User: How does a small protein grip a surface where exposed hydrophobic side chains lie among many acidic ones? The target is a protein adenylyltransferase, and I have a 64-residue minibinder.

Target: MKREIREQVEKFLEKQDAVVLSYLFGSVAQQRAGKLSDVDLAVYLDETLNSYEKFDLELELLSDLGDIICTDRVDLVVMNDAPISLNFEVIKANHPLFIRDKDLKVDFEHYIMSRYLDRQFYNLRWADDLIRKTANRIK

Starting binder: QLFARFNRRAWRLLFRFIRKYKSGDGSDRDEIISRARRVLRVAERYGMLSPEEAAEVFEELLSQ

A model of the two together, with the target as the first chain:
Amino acid sequence: MKREIREQVEKFLEKQDAVVLSYLFGSVAQQRAGKLSDVDLAVYLDETLNSYEKFDLELELLSDLGDIICTDRVDLVVMNDAPISLNFEVIKANHPLFIRDKDLKVDFEHYIMSRYLDRQFYNLRWADDLIRKTANRIK
Amino acid sequence: QLFARFNRRAWRLLFRFIRKYKSGDGSDRDEIISRARRVLRVAERYGMLSPEEAAEVFEELLSQ
């Protein structure tokens, strides 16, 4: 993403009071995007928003960001409701845009990392248990 | 009417994508349709449309 467009995106997000954290991720964050690549953005929204307010805000963000970036190829992740694995991908990319609350950023990122590692631990333990049970059946 | 309950921004986005789909070349058609479906999935996620209503809106837009 061009620096000028990035700055416009950051200023736009700053004006959205309900956007607390925002990130760039995916191929654009890795600076290897082509013209057909999606612009992958992620936001963490104010938790006090009701369902209609989140719906309206998400659509406003998609519309206005598409206009600012001059593309229809914008993907937006709402991290409040996204799977842990997707949120981990966003955080791993480590490309924050506008951050309204730095303390929340630290706590949220720590939470996602902890949940992702716990899930990986359970998945490996589950697979190991299944392998042991299958091996015992064969004896 | 289902459209009367639906958010004005949602309609602007859907119509923008469908207009581009019908006027565009074949290279972007699958991607443009994917964007229209994304708007409808957002509406489903927040309870603004049922899955059946979202499918109905989608078919209506493509038939135009």
């Amino acid at each position: 993403m061009k620096r000028e467009i990035r700055e416009q995106v950051e200023k736009f997000l700053e004006k959205q009071d309900a956007v607390v954290l925002s990130y760039l991720f995916g191929s654009v964050a890795q600076q290897r995007a082509g013209k057909l690549s999606d612009v992958d953005l992620a936001v963490y929204l104010d938790e006090t928003l009701n369902s209609y307010e989140k719906f309206d805000l998400e659509l406003e963000l998609l519309s206005d960001l598409g206009d600012i970036i001059c593309t229809d190829r914008v993907d937006l992740v709402v991290m409040n409701d996204a799977p842990i694995s997707l949120n981990f991908e966003v955080i791993k990319a480590n490309h924050p845009l506008f951050i309204r609350d730095k303390d929340l950023k630290v706590d949220f990122e720590h939470y996602i990392m902890s949940r992702y590692l716990d899930r990986q631990f359970y998945n490996l333990r589950w697979a190991d248990d299944l392998i042991r049970k299958t091996a015992n059946r064969i004896k | 009417q289902l459209f009367a309950r639906f958010n004005r921004r949602a309609w602007r986005l859907l119509f923008r994508f469908i207009r581009k789909y019908k006027s565009g070349d074949g290279s972007d058609r699958d991607e443009i349709i994917s964007r229209a479906r994304r708007v409808l999935r957002v509406a489903e996620r927040y309870g603004m449309l049922s899955p059946e209503e979202a499918a109905e809106v989608f078919e209506e837009l493509l038939s135009q």

Advisor: It has to cover the nonpolar patches while leaving nearby charges paired or solvated. All structures and binding effects here come from evaluating modelled interfaces, not from measurement. Each step tests binder mutations against the parent sequence, the best design so far.

User: What does Arg35Trp do?

Advisor: Predicted binding is weaker. Arg35, in the binder's second helix, forms salt bridges with target Asp38 and Asp75 and a hydrogen bond to the backbone of Asp72. Tryptophan is bulky and uncharged, so it probably cannot replace that network, though the variant's placement is uncertain.

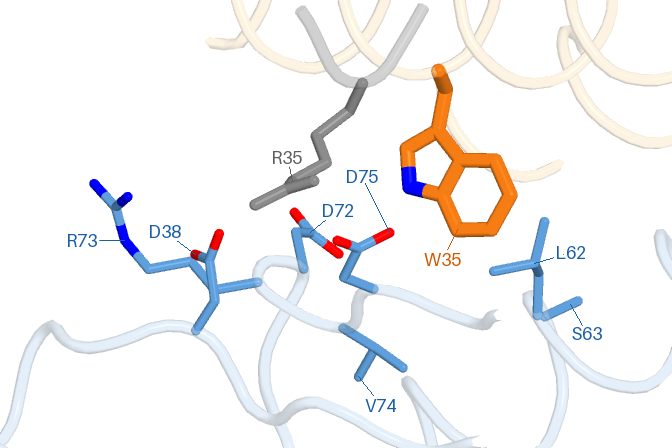
Arg35Trp near target Asp38, Asp72 and Asp75, with the old side chain gray, the new one orange and target residues blue. Each close-up shows one of several predicted models, with close polar atoms joined by dashes; the description keeps to bonds found in a majority of the models.

User: And Asn7Ile+Ala10Val?

Advisor: The pair is predicted to bind worse. The binder's loop residue Asn7 hydrogen-bonds to target Tyr52 and Asp56, which an isoleucine side chain cannot do. Ala10, in the first helix, grazes target Phe55 and Leu59. No reliable pose emerges, and either mutation could be responsible.

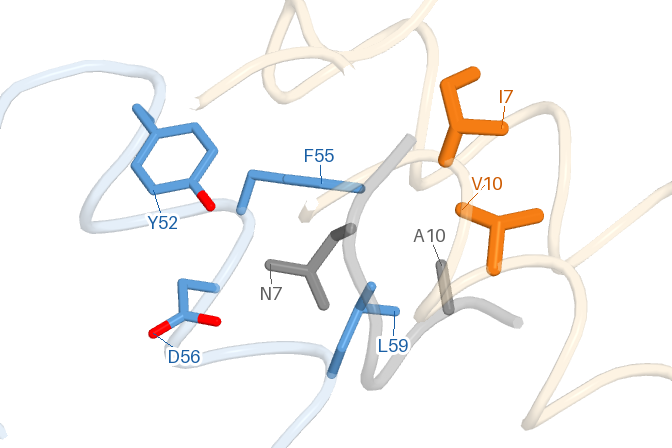
Asn7Ile+Ala10Val laid onto the parent's pose, near target Tyr52, Phe55, Asp56 and Leu59.

User: What about Ala10Leu+Ala43Asp?

Advisor: This is inferior by the score, with no dependable pose. Ala43, in the second helix, rests against target Phe55, so aspartate may put a charge against a nonpolar ring. Leucine might also crowd position 10, but the effects cannot be separated.

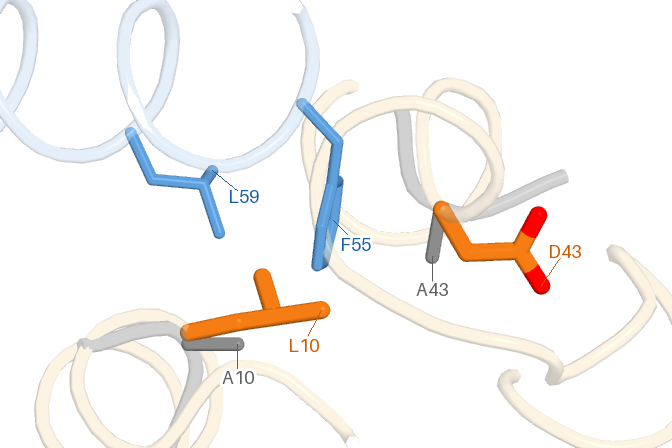
Ala10Leu+Ala43Asp laid onto the parent's pose, beside target Phe55 and Leu59.

User: How does Val42Ile fare?

Advisor: Predicted binding is stronger, and this becomes the parent sequence. Both side chains reach from the second helix to target Phe55, Glu58 and Leu59. With the partners unchanged, isoleucine's extra carbon plausibly fills the space more snugly.

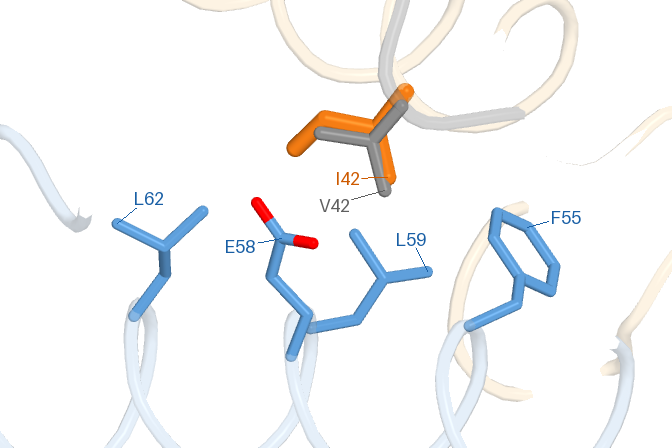
Val42Ile among target Phe55, Glu58, Leu59 and Leu62.

User: What happens with Arg16Pro+Tyr46Phe?

Advisor: It is predicted to bind far worse, and its pose is unresolved. Arg16 only brushes target Ser63 and Asp67 in this parent, but proline could disrupt the first helix. Tyr46 lies against target Ser51, Lys54 and Phe55 and hydrogen-bonds to Glu58, and phenylalanine lacks its hydroxyl. Either change could contribute.

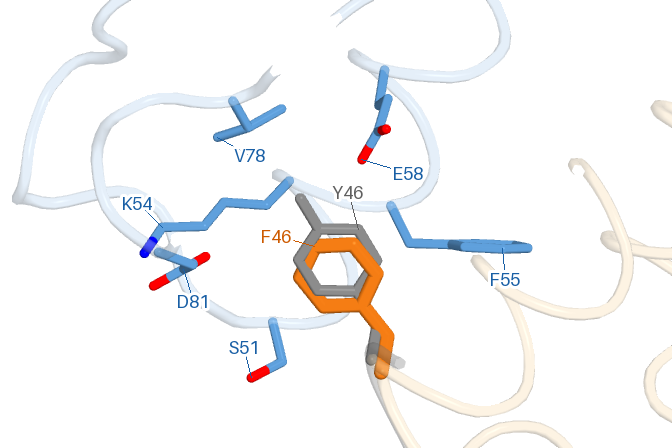
Tyr46Phe near target Ser51, Lys54, Phe55 and Glu58.

User: And Leu13Glu+Arg45Met?

Advisor: Predicted binding is much weaker, with no trustworthy placement. Leu13, in the first helix, covers target Leu59 and Ser63, while Arg45, in the second, pairs with target Glu58. The mutations bring an acid to a nonpolar contact and remove a cation from an ionic one, and both are plausible costs.

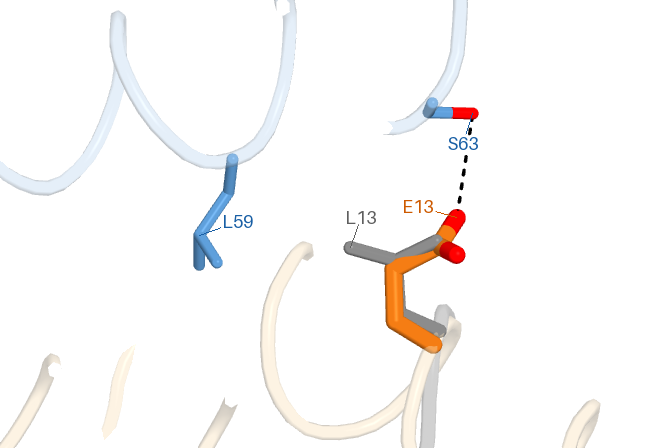
Leu13Glu beside target Leu59 and Ser63.

User: What does Arg16Lys+Ala43Gly give?

Advisor: The pair is predicted to be beneficial, and both mutations are carried forward. Lys16 makes a salt bridge with target Asp72, where arginine had only glancing contacts with Ser63 and Asp67. Gly43 touches target Phe55 less than alanine does. The bridge may help, but neither mutation is tested alone.

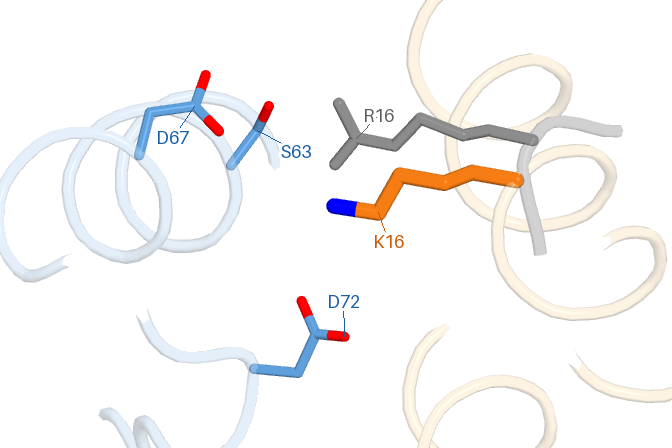
Arg16Lys near target Ser63, Asp67 and Asp72.

User: How about Glu31Leu?

Advisor: It is superior by the score and joins the parent sequence. Glu31, in the second helix, pairs with target Arg73 but sits close to the like-charged Asp38. Leucine instead lies against target Asp72 and Arg73. Binder Arg35 also loses its bridge to Asp38 and its contact with the like-charged Arg73. Less repulsion and added packing may outweigh the lost bridges.

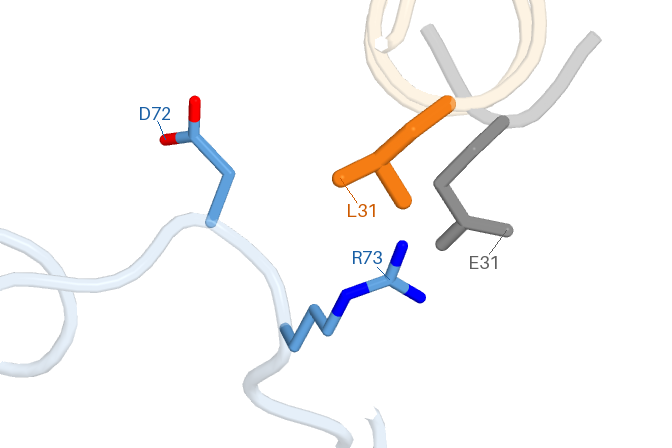
Glu31Leu beside target Asp72 and Arg73.

User: Does Arg5Gly matter?

Advisor: It is predicted to be neutral, so the parent stays. This loop arginine only skims target Tyr52, and glycine skims Tyr52 and Phe55, so there seems little to lose.

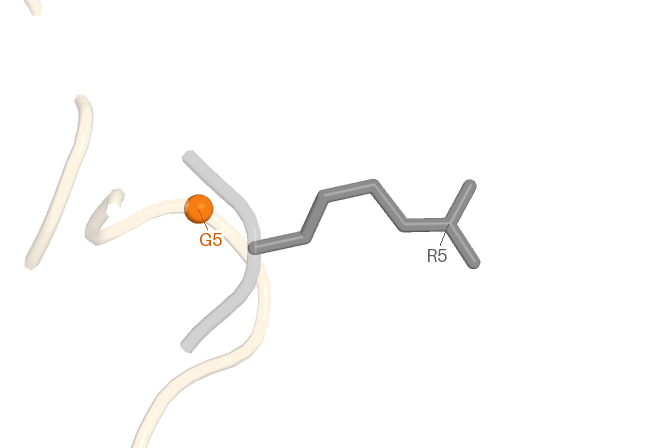
Arg5Gly, with the old binder laid onto the new pose and no target residue close enough to draw.

User: What about Arg38Lys?

Advisor: The variant is predicted to bind worse. In the second helix, lysine keeps arginine's contacts with the target: packing against Leu62, a hydrogen bond to the Val74 backbone and a salt bridge with Asp75. However, binder Arg35 loses its own bridge to Asp75, suggesting that Arg38 helps organize the shared network.

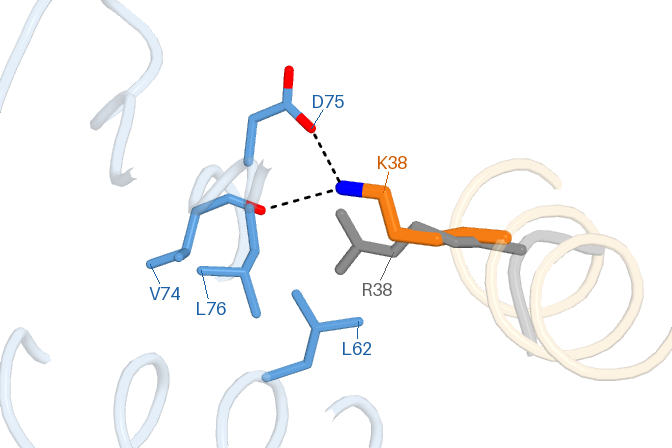
Arg38Lys near target Leu62, Val74 and Asp75.

User: And Arg9Lys?

Advisor: Predicted binding is far weaker. Arg9, in the first helix, bridges target Asp56 and Glu60 and lies against Leu59 and Glu60. Lysine retains all of this and adds packing against Asp56, so the contacts do not explain the drop. Arginine's broad guanidinium group may engage the acids better.

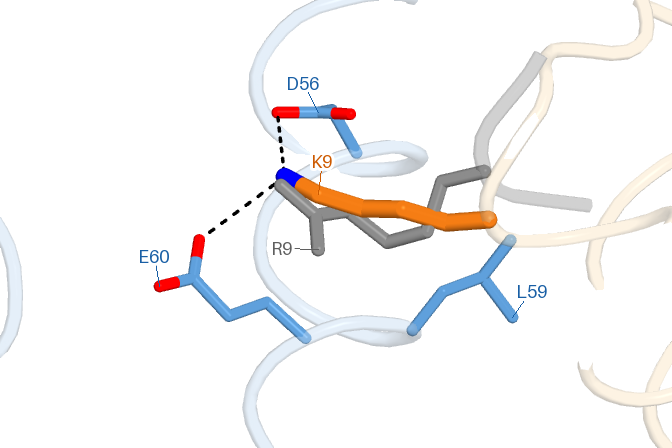
Arg9Lys near target Asp56, Leu59 and Glu60.

User: What does Arg9Asn do there?

Advisor: It is predicted to be deleterious. Asparagine trades the salt bridges and packing for a hydrogen bond to target Asp56, while binder Lys16 gains a bridge to target Asp67. Since lysine keeps the charge yet costs more, the preference seems to be for arginine itself.

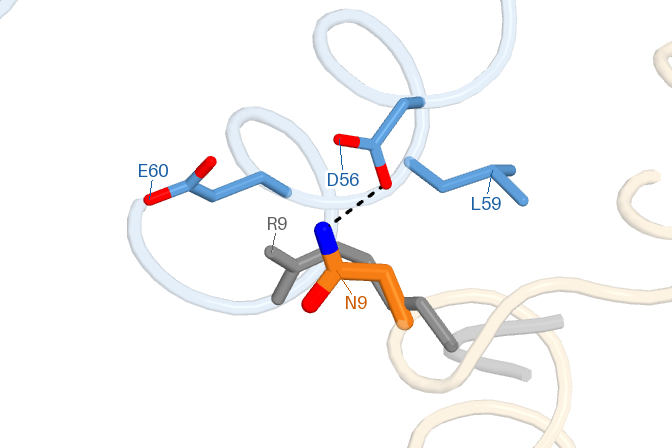
Arg9Asn near target Asp56, Leu59 and Glu60.

User: How does Glu44Val fare?

Advisor: It is predicted to bind better and is kept. Neither residue at this second-helix position has a persistent target contact, so the contacts offer no explanation. Removing a negative charge might suit an acidic target, but that is conjecture.

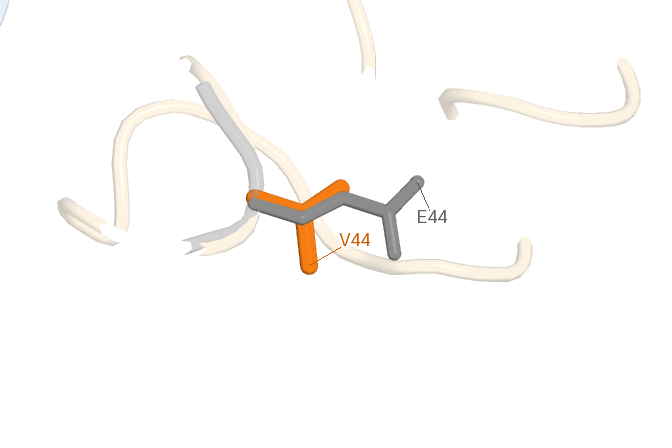
Glu44Val, with no target residue close enough to draw.

User: And Ser34Arg?

Advisor: That is inferior by the score. Ser34, in the second helix, makes no lasting contact, whereas arginine approaches target Arg73. Repulsion is the likely cost, even on a largely acidic surface.

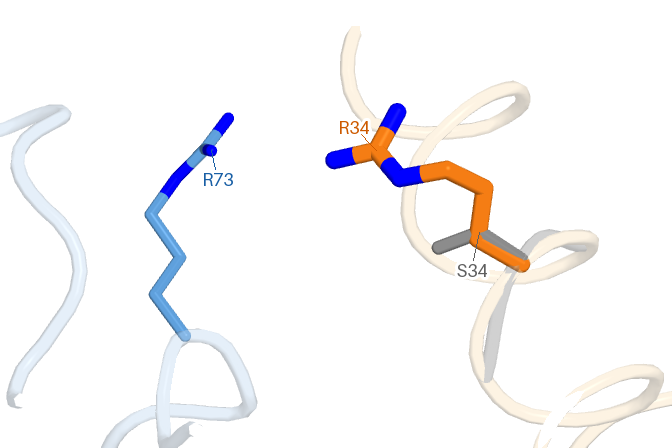
Ser34Arg beside target Arg73.

User: What happens with Met48Arg?

Advisor: Predicted binding is weaker. Met48, in the loop after the second helix, nestles against target Ser51, Tyr52 and Phe55. Arginine keeps the aromatic contacts but loses Ser51, which gains a backbone hydrogen bond with binder Tyr46. A charged tip probably suits this patch less than methionine does.

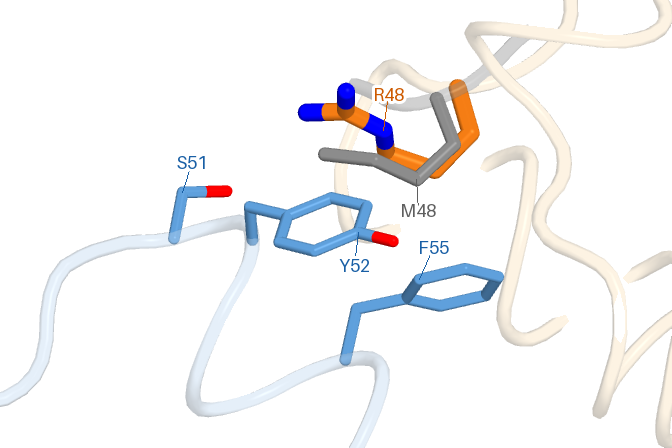
Met48Arg near target Ser51, Tyr52 and Phe55.

User: What about Glu52Ala?

Advisor: Predicted binding is about the same, and the parent is retained. Neither side chain at this third-helix position engages the target consistently. Removing an acid is thus no general recipe for improvement.

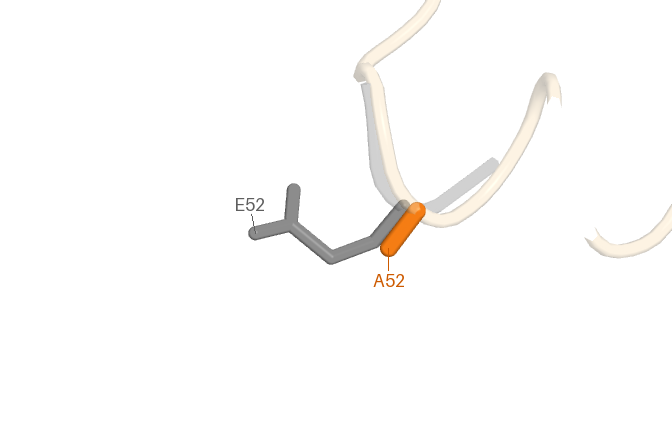
Glu52Ala, with no target residue close enough to draw.

User: And Leu13Val?

Advisor: It is predicted to be strongly deleterious. Valine still touches target Ser63 but no longer reaches Leu59. Binder Arg35 loses its bridge to target Asp75, and binder Arg38 its bond to the Val74 backbone. New contacts from binder Lys16 to Ser63 and Asp67, and from Arg9 to Asp56, do not compensate. The shorter side chain may let the whole interface shift.

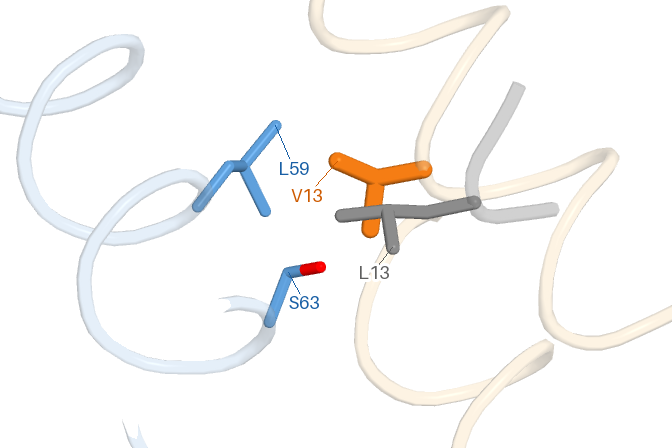
Leu13Val beside target Leu59 and Ser63.

User: What does Pro51Ala do?

Advisor: It is predicted to be neutral and is not adopted. Neither proline nor alanine here in the third helix stays in contact with the target, which fits the lack of effect.

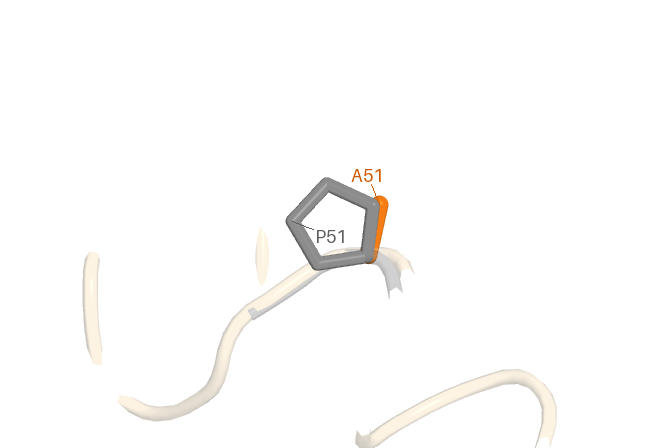
Pro51Ala, with no target residue close enough to draw.

User: Which design is best overall?

Advisor: The one carrying Arg16Lys+Glu31Leu+Val42Ile+Ala43Gly+Glu44Val. It is predicted to bind far better than the starting design, with a confidently modelled interface.

Final binder: QLFARFNRRAWRLLFKFIRKYKSGDGSDRDLIISRARRVLRIGVRYGMLSPEEAAEVFEELLSQ

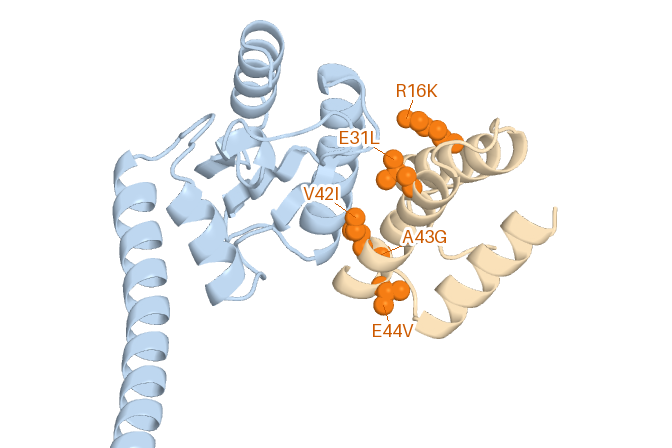
The final complex, with the target pale blue, the binder pale orange and side chains that differ from the start as orange spheres.

User: So what does this target want from a binder?

Advisor: The predictions favor close nonpolar packing around target Phe55 and Leu59, supplied by binder Leu13, Ile42 and Met48, with Phe6, Ala10 and Tyr46 alongside. Fit matters, since valine is inferior to leucine at 13 and to isoleucine at 42.

Around that patch, they favor binder arginines: Arg9 for target Asp56 and Glu60, and Arg35 and Arg38 for Asp75 and the nearby backbone. At binder position 31, leucine is preferred to glutamate. The model also pairs binder Asn7 with target Tyr52 and Asp56, Lys20 with Asp72, Asp28 with Arg73, and Arg45 and Tyr46 with Glu58, though none is tested alone. Lys16 has no steady bridge in the final model.

The predictions argue against lysine at binder positions 9 and 38, asparagine at 9, tryptophan at 35, and arginine at 34 or 48. Positive charge is favored where it meets a target acid with the right reach and shape.